A phenylalanine on the face of a helix, with acidic residues close by, marks this site on a DUF465 domain-containing protein from Microvirga. The binder is a nanobody of 115 residues, numbered sequentially rather than by an antibody scheme. Every structure and binding outcome described here is a computational prediction, not a measurement.

Target sequence: MDDTEFHNDKPPGDLKSAQMYSPNTKPLLQSLLSTLADIDFEYEQAKDKISKSSPDLNLKIRVLEKLKAQHQERRTPYIQQLAILQERMISPR

Starting nanobody: QLQLVESGGGLVQAGGSMRLSCAASRNINIAYLGWHRQAPGKQRELVAKINEGSASYADSVKGRFTISRDNTKNTVYLQMNSLKVEDTAVYYCAALVLETYSTYWGQGTQVTVSS

Predicted structure:
Amino acid sequence: MDDTEFHNDKPPGDLKSAQMYSPNTKPLLQSLLSTLADIDFEYEQAKDKISKSSPDLNLKIRVLEKLKAQHQERRTPYIQQLAILQERMISPR
Amino acid sequence: QLQLVESGGGLVQAGGSMRLSCAASRNINIAYLGWHRQAPGKQRELVAKINEGSASYADSVKGRFTISRDNTKNTVYLQMNSLKVEDTAVYYCAALVLETYSTYWGQGTQVTVSS
Repeated sequence: MDDTEFHNDKPPGDLKSAQMYSPNTKPLLQSLLSTLADIDFEYEQAKDKISKSSPDLNLKIRVLEKLKAQHQERRTPYIQQLAILQERMISPR
Repeated sequence: QLQLVESGGGLVQAGGSMRLSCAASRNINIAYLGWHRQAPGKQRELVAKINEGSASYADSVKGRFTISRDNTKNTVYLQMNSLKVEDTAVYYCAALVLETYSTYWGQGTQVTVSS
């Protein structure tokens, strides 16, 4: 895959499985996966920082619970987009 | 439970080479395998990623680093050549599992490049 990437604007797949001929879907899927991985890495680092902070156990628990909720909210739109894209790639209409 | 076990980090002189390995503890559907790094005081950056035979790299490492995957061993490798002091960082292996859309990370391995 060395030089042809975006020159073909009209996918040929109207007749059958369009997802196999949709050249822009794979880069978008990879970008969403990378972004979701980034979000998860930031969450792991935030958890580690809290675990190493001063030891008020009750405060740590409350902060970790809020962090978990915020993390799930942040992930949700990307998970929804990923599910839609994966379905289109695996089960074209 | 998925665990990622990293190996291969350490101290190397500039111009040298090093190979990092990351092994997954069990066979599951993994959509994303990659290496990230975080230098002191900097944001984490994606270094290299691979899925289904397609690899991509950060501009700062193209031509010097190679990512590869051995699916029979659930292992990803990062071959690092022509190392520079700027490559000094903690390197993290990452795997995104499709069933949960959850990313698992190794604990990181320190790579220190001295001149």

At the start, the nanobody's framework residues Arg44, Tyr92 and Trp105 gather around that phenylalanine, target Phe41. Arg44 also forms a salt bridge with target Asp38. In CDR1, Ala31 rests against target Leu33 and Tyr32 against Ser34 and Ala37, while Asn51 of CDR2 hydrogen-bonds to target Gln30. In CDR3, Leu96 meets target Leu33, Thr103 engages Asp40, and Tyr101 reaches the helical stretch bearing Arg75, Ile79 and Leu82. Each trial makes its substitutions in the running best, initially this nanobody.

Trial 1 makes N29I in CDR1. Against the target, this form is predicted to perform on a par with the running best. Asn29 has no stable contact, and isoleucine only grazes target Ser17. The pose shifts: binder His36 meets target Phe41, binder Leu98 meets target Leu33, and binder Arg44 trades its salt bridge to Asp38 for a backbone hydrogen bond with target Gln45. These changes may offset one another, and the substitution is not kept.

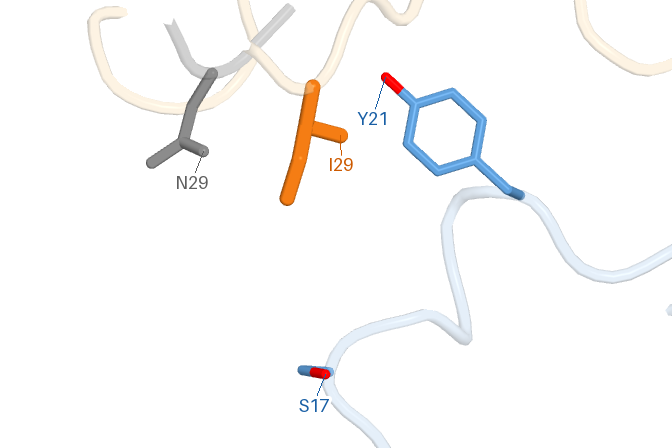
N29I near target Ser17 and Tyr21, with the old side chain in gray, the new one in orange and target residues in blue. Only one of the repeated predictions is pictured each time, with dashes for its possible hydrogen bonds; some don't hold up in repeat predictions, and the text doesn't count them.

Trial 2 makes L96H in CDR3. Predicted binding verdict: worsened. Leucine lies against target Leu33, whereas the histidine variant cannot be placed reliably on the target. A polar ring is probably a poor partner for this aliphatic surface. Leu96 stays.

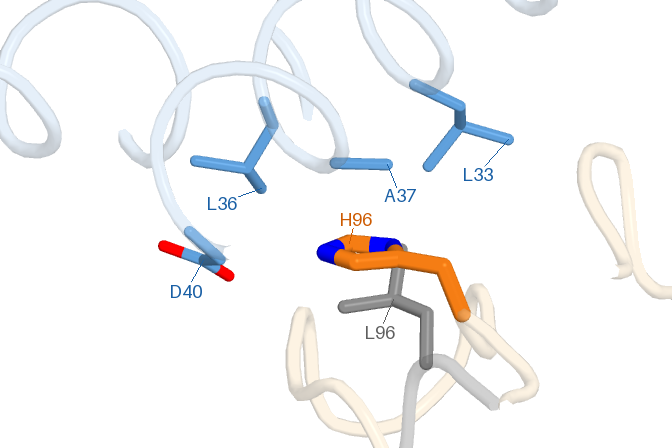
L96H beside target Leu33, Leu36, Ala37 and Asp40.

In trial 3, Y32M in CDR1 together with T103Y in CDR3 is predicted to weaken binding. Tyr32 covers target Ser34 and Ala37, and Thr103 sits against Ala37 and Asp40, making both side-chain and backbone hydrogen bonds with the aspartate. The variant has no dependable pose. Disturbing those bonds is a plausible cost, but the two effects cannot be separated, and both substitutions are dropped.

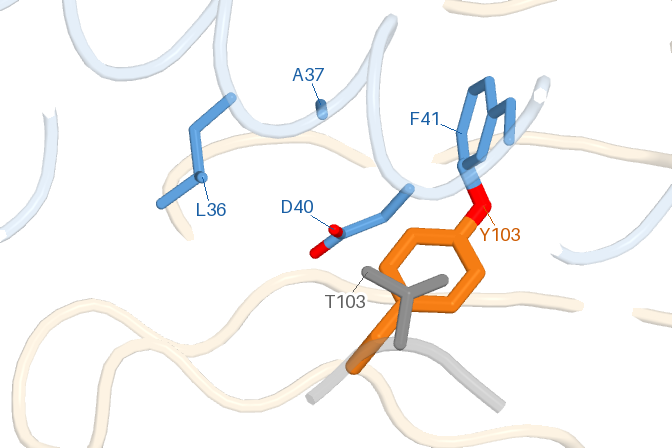
T103Y with target Leu36, Ala37, Asp40 and Phe41.

Trial 4 tests T103W alone. Relative to the running best, it makes the nanobody a poorer predicted binder. Threonine's close fit against target Ala37 and Asp40 gives way to an uncertain pose. Tryptophan is much larger and has no hydroxyl to offer the carboxylate, so crowding and lost hydrogen bonding could both contribute. Thr103 is retained.

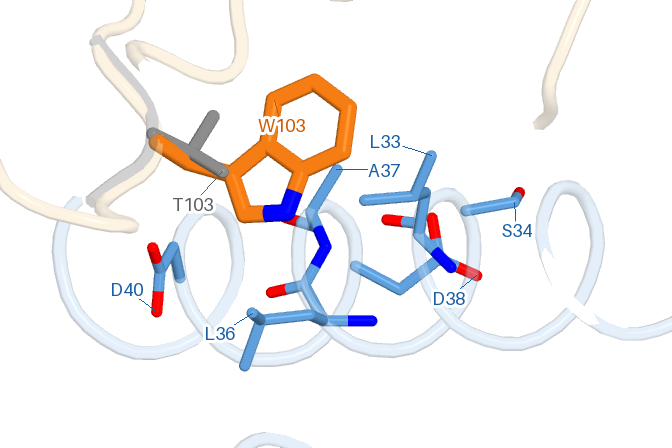
T103W laid onto the earlier design's pose, near target Leu33, Leu36, Ala37 and Asp40.

Following S54H in CDR2 and T103N in CDR3, the pair in trial 5, modelled binding is reduced. Ser54 only brushes target Gln30, while Thr103 bonds to Asp40, and the variant's contacts cannot be read with confidence. Asparagine can donate hydrogen bonds but may lack threonine's geometry, although the histidine could also be responsible. Neither is kept.

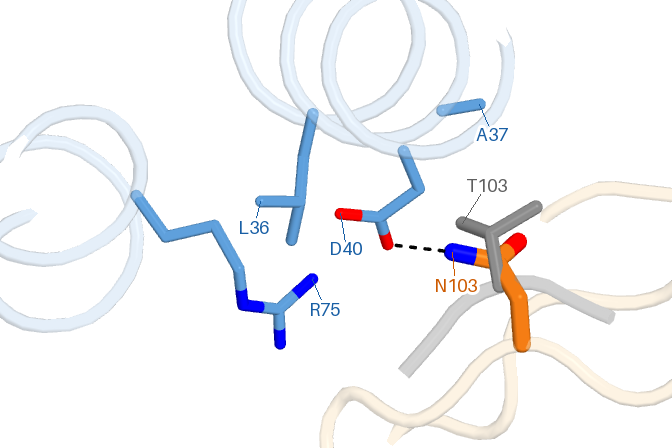
T103N among target Leu36, Ala37, Asp40 and Arg75.

Trial 6 combines L98F and T103V in CDR3, and this form is predicted to perform worse than the running best. Leu98 makes only glancing contact with target Gln86, and the variant finds no convincing placement. Valine has nearly threonine's shape without its hydroxyl, which points to the bond with target Asp40, though the phenylalanine prevents a clean comparison. The pair is set aside.

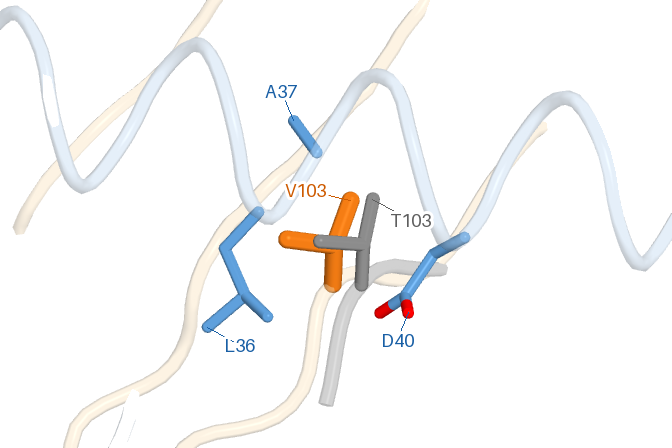
T103V laid onto the earlier design's pose, beside target Leu36, Ala37 and Asp40.

Trial 7 makes L96Y in CDR3. Computed binding verdict: worsened. The leucine's contact with target Leu33 again gives way to an unreliable pose. Histidine and tyrosine both put a flat, partly polar ring here, suggesting that an aliphatic side chain fits better. Leu96 remains.

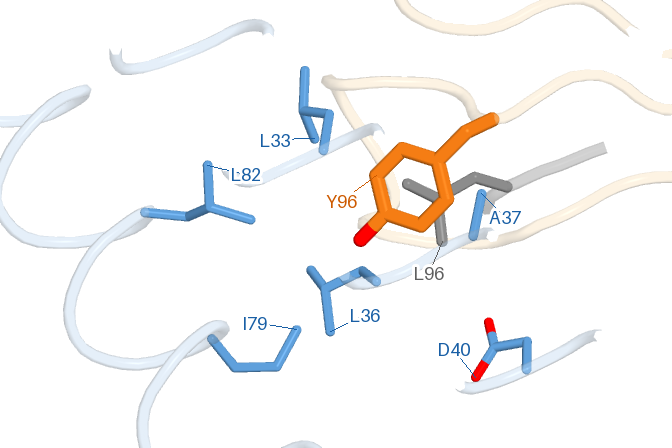
L96Y with target Leu33, Leu36, Ala37, Ile79 and Leu82.

In trial 8, S102Y in CDR3 has no appreciable effect on predicted binding. Serine just skims target Asp40 and Arg75, so there may be little to lose. The tyrosine variant's pose is too uncertain for contacts to explain the result, and the starting nanobody remains the running best.

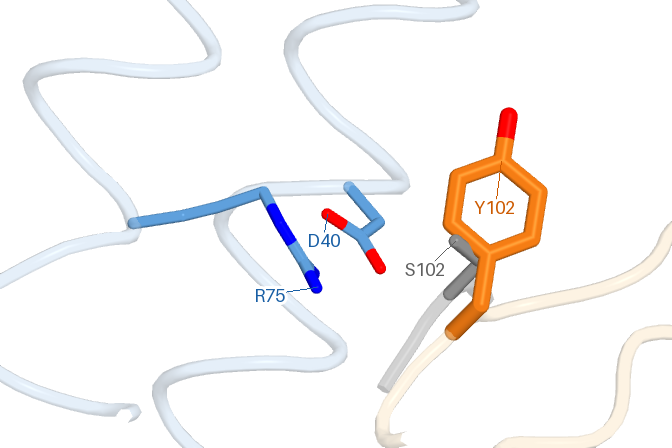
S102Y near target Asp40 and Arg75.

Trial 9 pairs N51L in CDR2 with Y101L in CDR3. Relative to the running best, they make the nanobody a better predicted binder. Position 51 exchanges a hydrogen bond to target Gln30 for packing across Gln30, Leu33 and Ser34, plausibly burying more nonpolar surface. Leu101 loses tyrosine's hydrogen bond to target Gln86 but keeps the backbone bond to Arg75 and the contacts with Ile79 and Leu82.

The pose also shifts, with the same changes at binder His36, Arg44 and Leu98 as in trial 1. This trial cannot divide the credit between the substitutions, and both are carried forward.

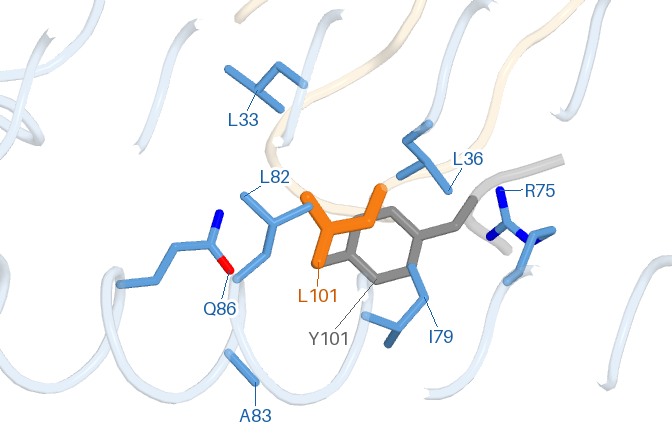
Y101L facing target Arg75, Ile79, Leu82 and Gln86.

Following S54K in CDR2 and L101Y in CDR3, in trial 10, computed binding is essentially unaltered. Neither serine nor lysine at 54 holds a contact. Tyr101 regains the hydrogen bond to target Gln86 and preserves leucine's contacts, so that bond seems to add little. This hints that N51L drives the preceding gain, provided Lys54 is neutral. The running best keeps Ser54 and Leu101.

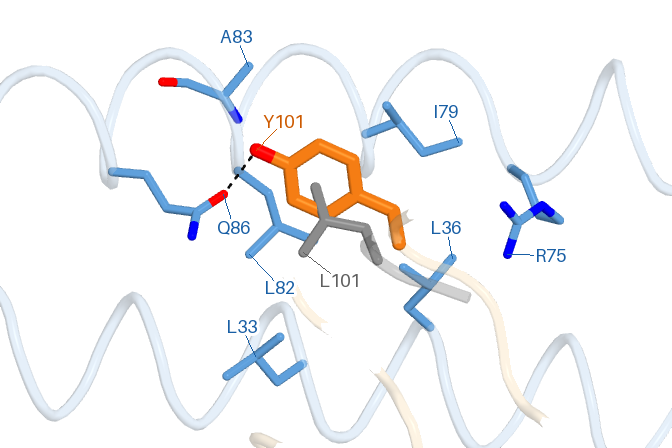
L101Y facing target Arg75, Ile79, Leu82 and Gln86.

Trial 11 makes Y32V in CDR1. Against the target, this form is predicted to perform better than the running best. Tyr32 by now touches only target Ala37, whereas valine reaches both Leu33 and Ala37. Binder Lys49 gains a salt bridge to target Asp38, and binder Arg44 leaves Phe41 to form one with target Glu44. The compact side chain may let the nanobody sit more snugly along the helix. Val32 is carried forward.

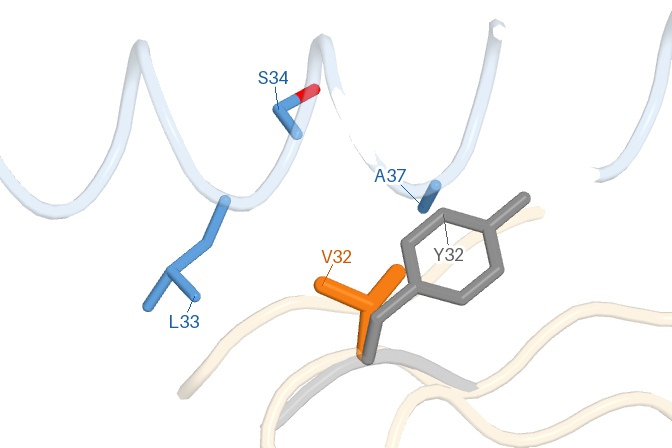
Y32V with the old binder laid onto the new pose, beside target Leu33, Ser34 and Ala37.

Trial 12 makes S56Y in CDR2. Predicted binding verdict: steady. Neither side chain makes a lasting contact with the target, so the added ring presumably has nothing to lean on. Ser56 stays.

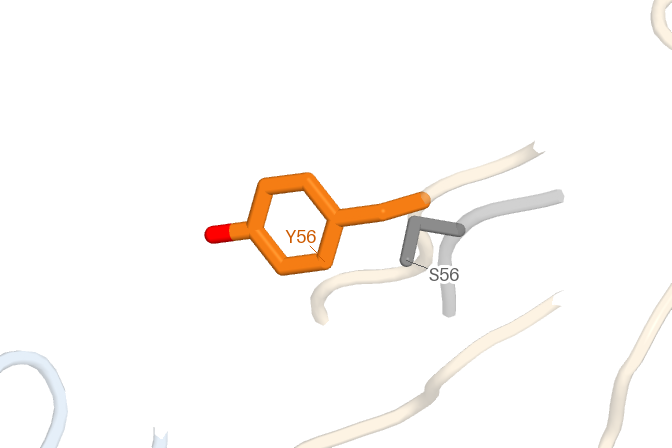
S56Y, with no target residue close enough to be drawn.

In trial 13, L51Y in CDR2 weakens modelled binding. Leucine spans target Gln30, Leu33 and Ser34, while tyrosine keeps the first two and loses Ser34. A branched aliphatic side chain appears to follow this turn of helix better than a long, rigid ring. Leu51 is retained.

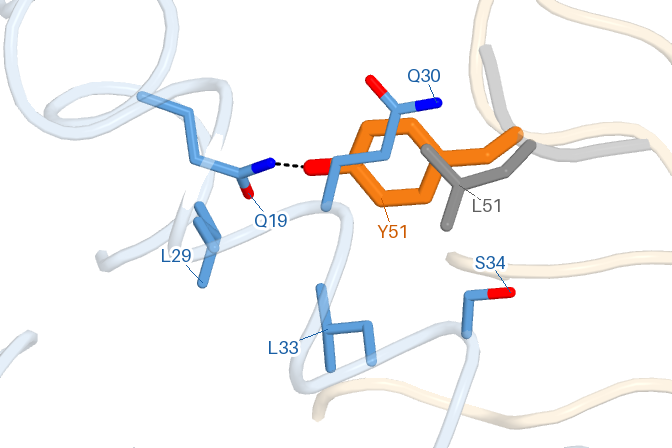
L51Y near target Leu29, Gln30, Leu33 and Ser34.

Trial 14 tests L101F in CDR3. Relative to the running best, it gives an equivalent predicted binder. Phenylalanine keeps the backbone bond to target Arg75 and the packing against Ile79 and Leu82, and adds Leu33 and Gln86. Target Asp48 gains a hydrogen bond from binder Gln38 and loses a salt bridge with binder Arg44. The contacts shared by leucine, tyrosine and phenylalanine seem to be enough here, and Leu101 stays.

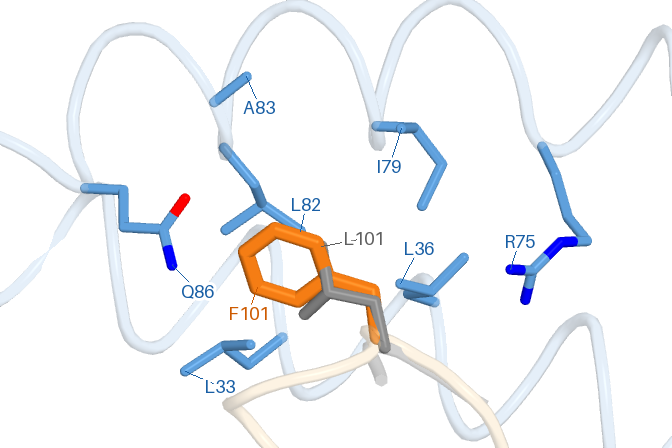
L101F among target Leu33, Arg75, Ile79, Leu82 and Gln86.

Following A31M in CDR1, in trial 15, predicted binding is reduced. Alanine rests on target Leu33, but methionine holds no stable contact, and binder Leu51 and Leu98 lose touch with Leu33 as well. The longer side chain probably cannot fit and unsettles the cluster around that leucine. Ala31 is kept.

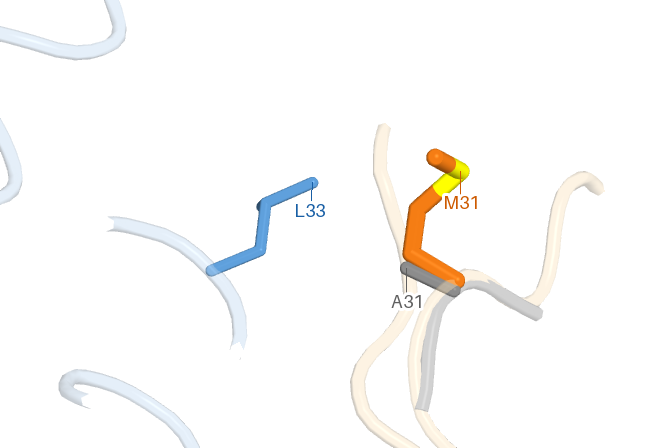
A31M beside target Leu33.

Trial 16 returns to N29I in CDR1. Against the target, this form is predicted to perform better than the running best. Neither asparagine nor isoleucine has a persistent target contact, so contacts do not explain the gain. The pose shifts, perhaps through an effect on the loop's shape. The same substitution is neutral in trial 1, which suggests that its value depends on the rest of the binder. Ile29 is carried forward.

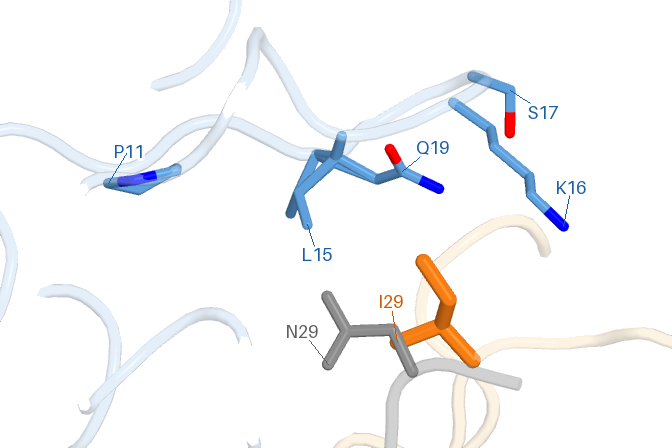
N29I near target Pro11, Leu15, Lys16, Ser17 and Gln19.

The best design overall carries N29I, Y32V, N51L and Y101L. It is predicted to bind far better than the starting nanobody, with moderate confidence in the modelled interface.

Final nanobody: QLQLVESGGGLVQAGGSMRLSCAASRNIIIAVLGWHRQAPGKQRELVAKILEGSASYADSVKGRFTISRDNTKNTVYLQMNSLKVEDTAVYYCAALVLETLSTYWGQGTQVTVSS

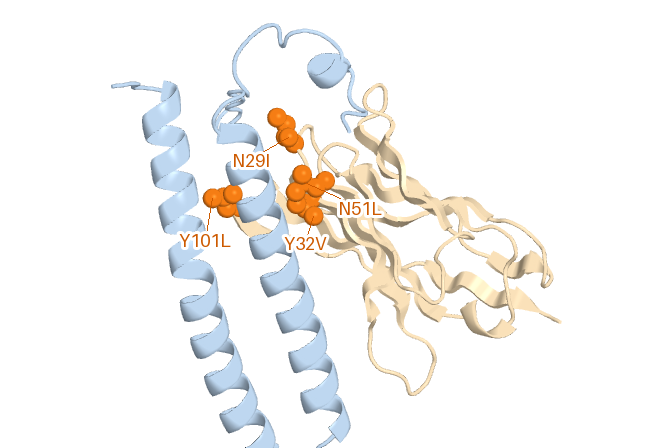
The whole final complex, with the target in pale blue, the binder in pale orange and the side chains that differ from the start as orange spheres.

The predictions favor a binder that surrounds target Leu33 and Ala37 with compact aliphatic side chains: alanine at 31, valine at 32, and leucines at 51, 96 and 98. They favor keeping threonine at 103, where it hydrogen-bonds to target Asp40. Every variant that replaces it fares worse, although only tryptophan is tested alone. Position 101 is more tolerant, since leucine, phenylalanine and tyrosine all cover target Ile79 and Leu82 and keep the backbone bond to Arg75. Isoleucine is favored at 29 once the other substitutions are present, apparently for indirect reasons.

In the final model, binder His36, Leu46, Lys49, Ala94, Thr103 and Trp105 enclose target Phe41, and salt bridges join binder Lys49 to target Asp38 and binder Glu52 to target Lys26. Apart from Thr103, these positions are untested. The predictions argue against methionine at 31 and rings at 51, 96 or 103, and show no benefit from larger side chains at the peripheral positions 54, 56 and 102.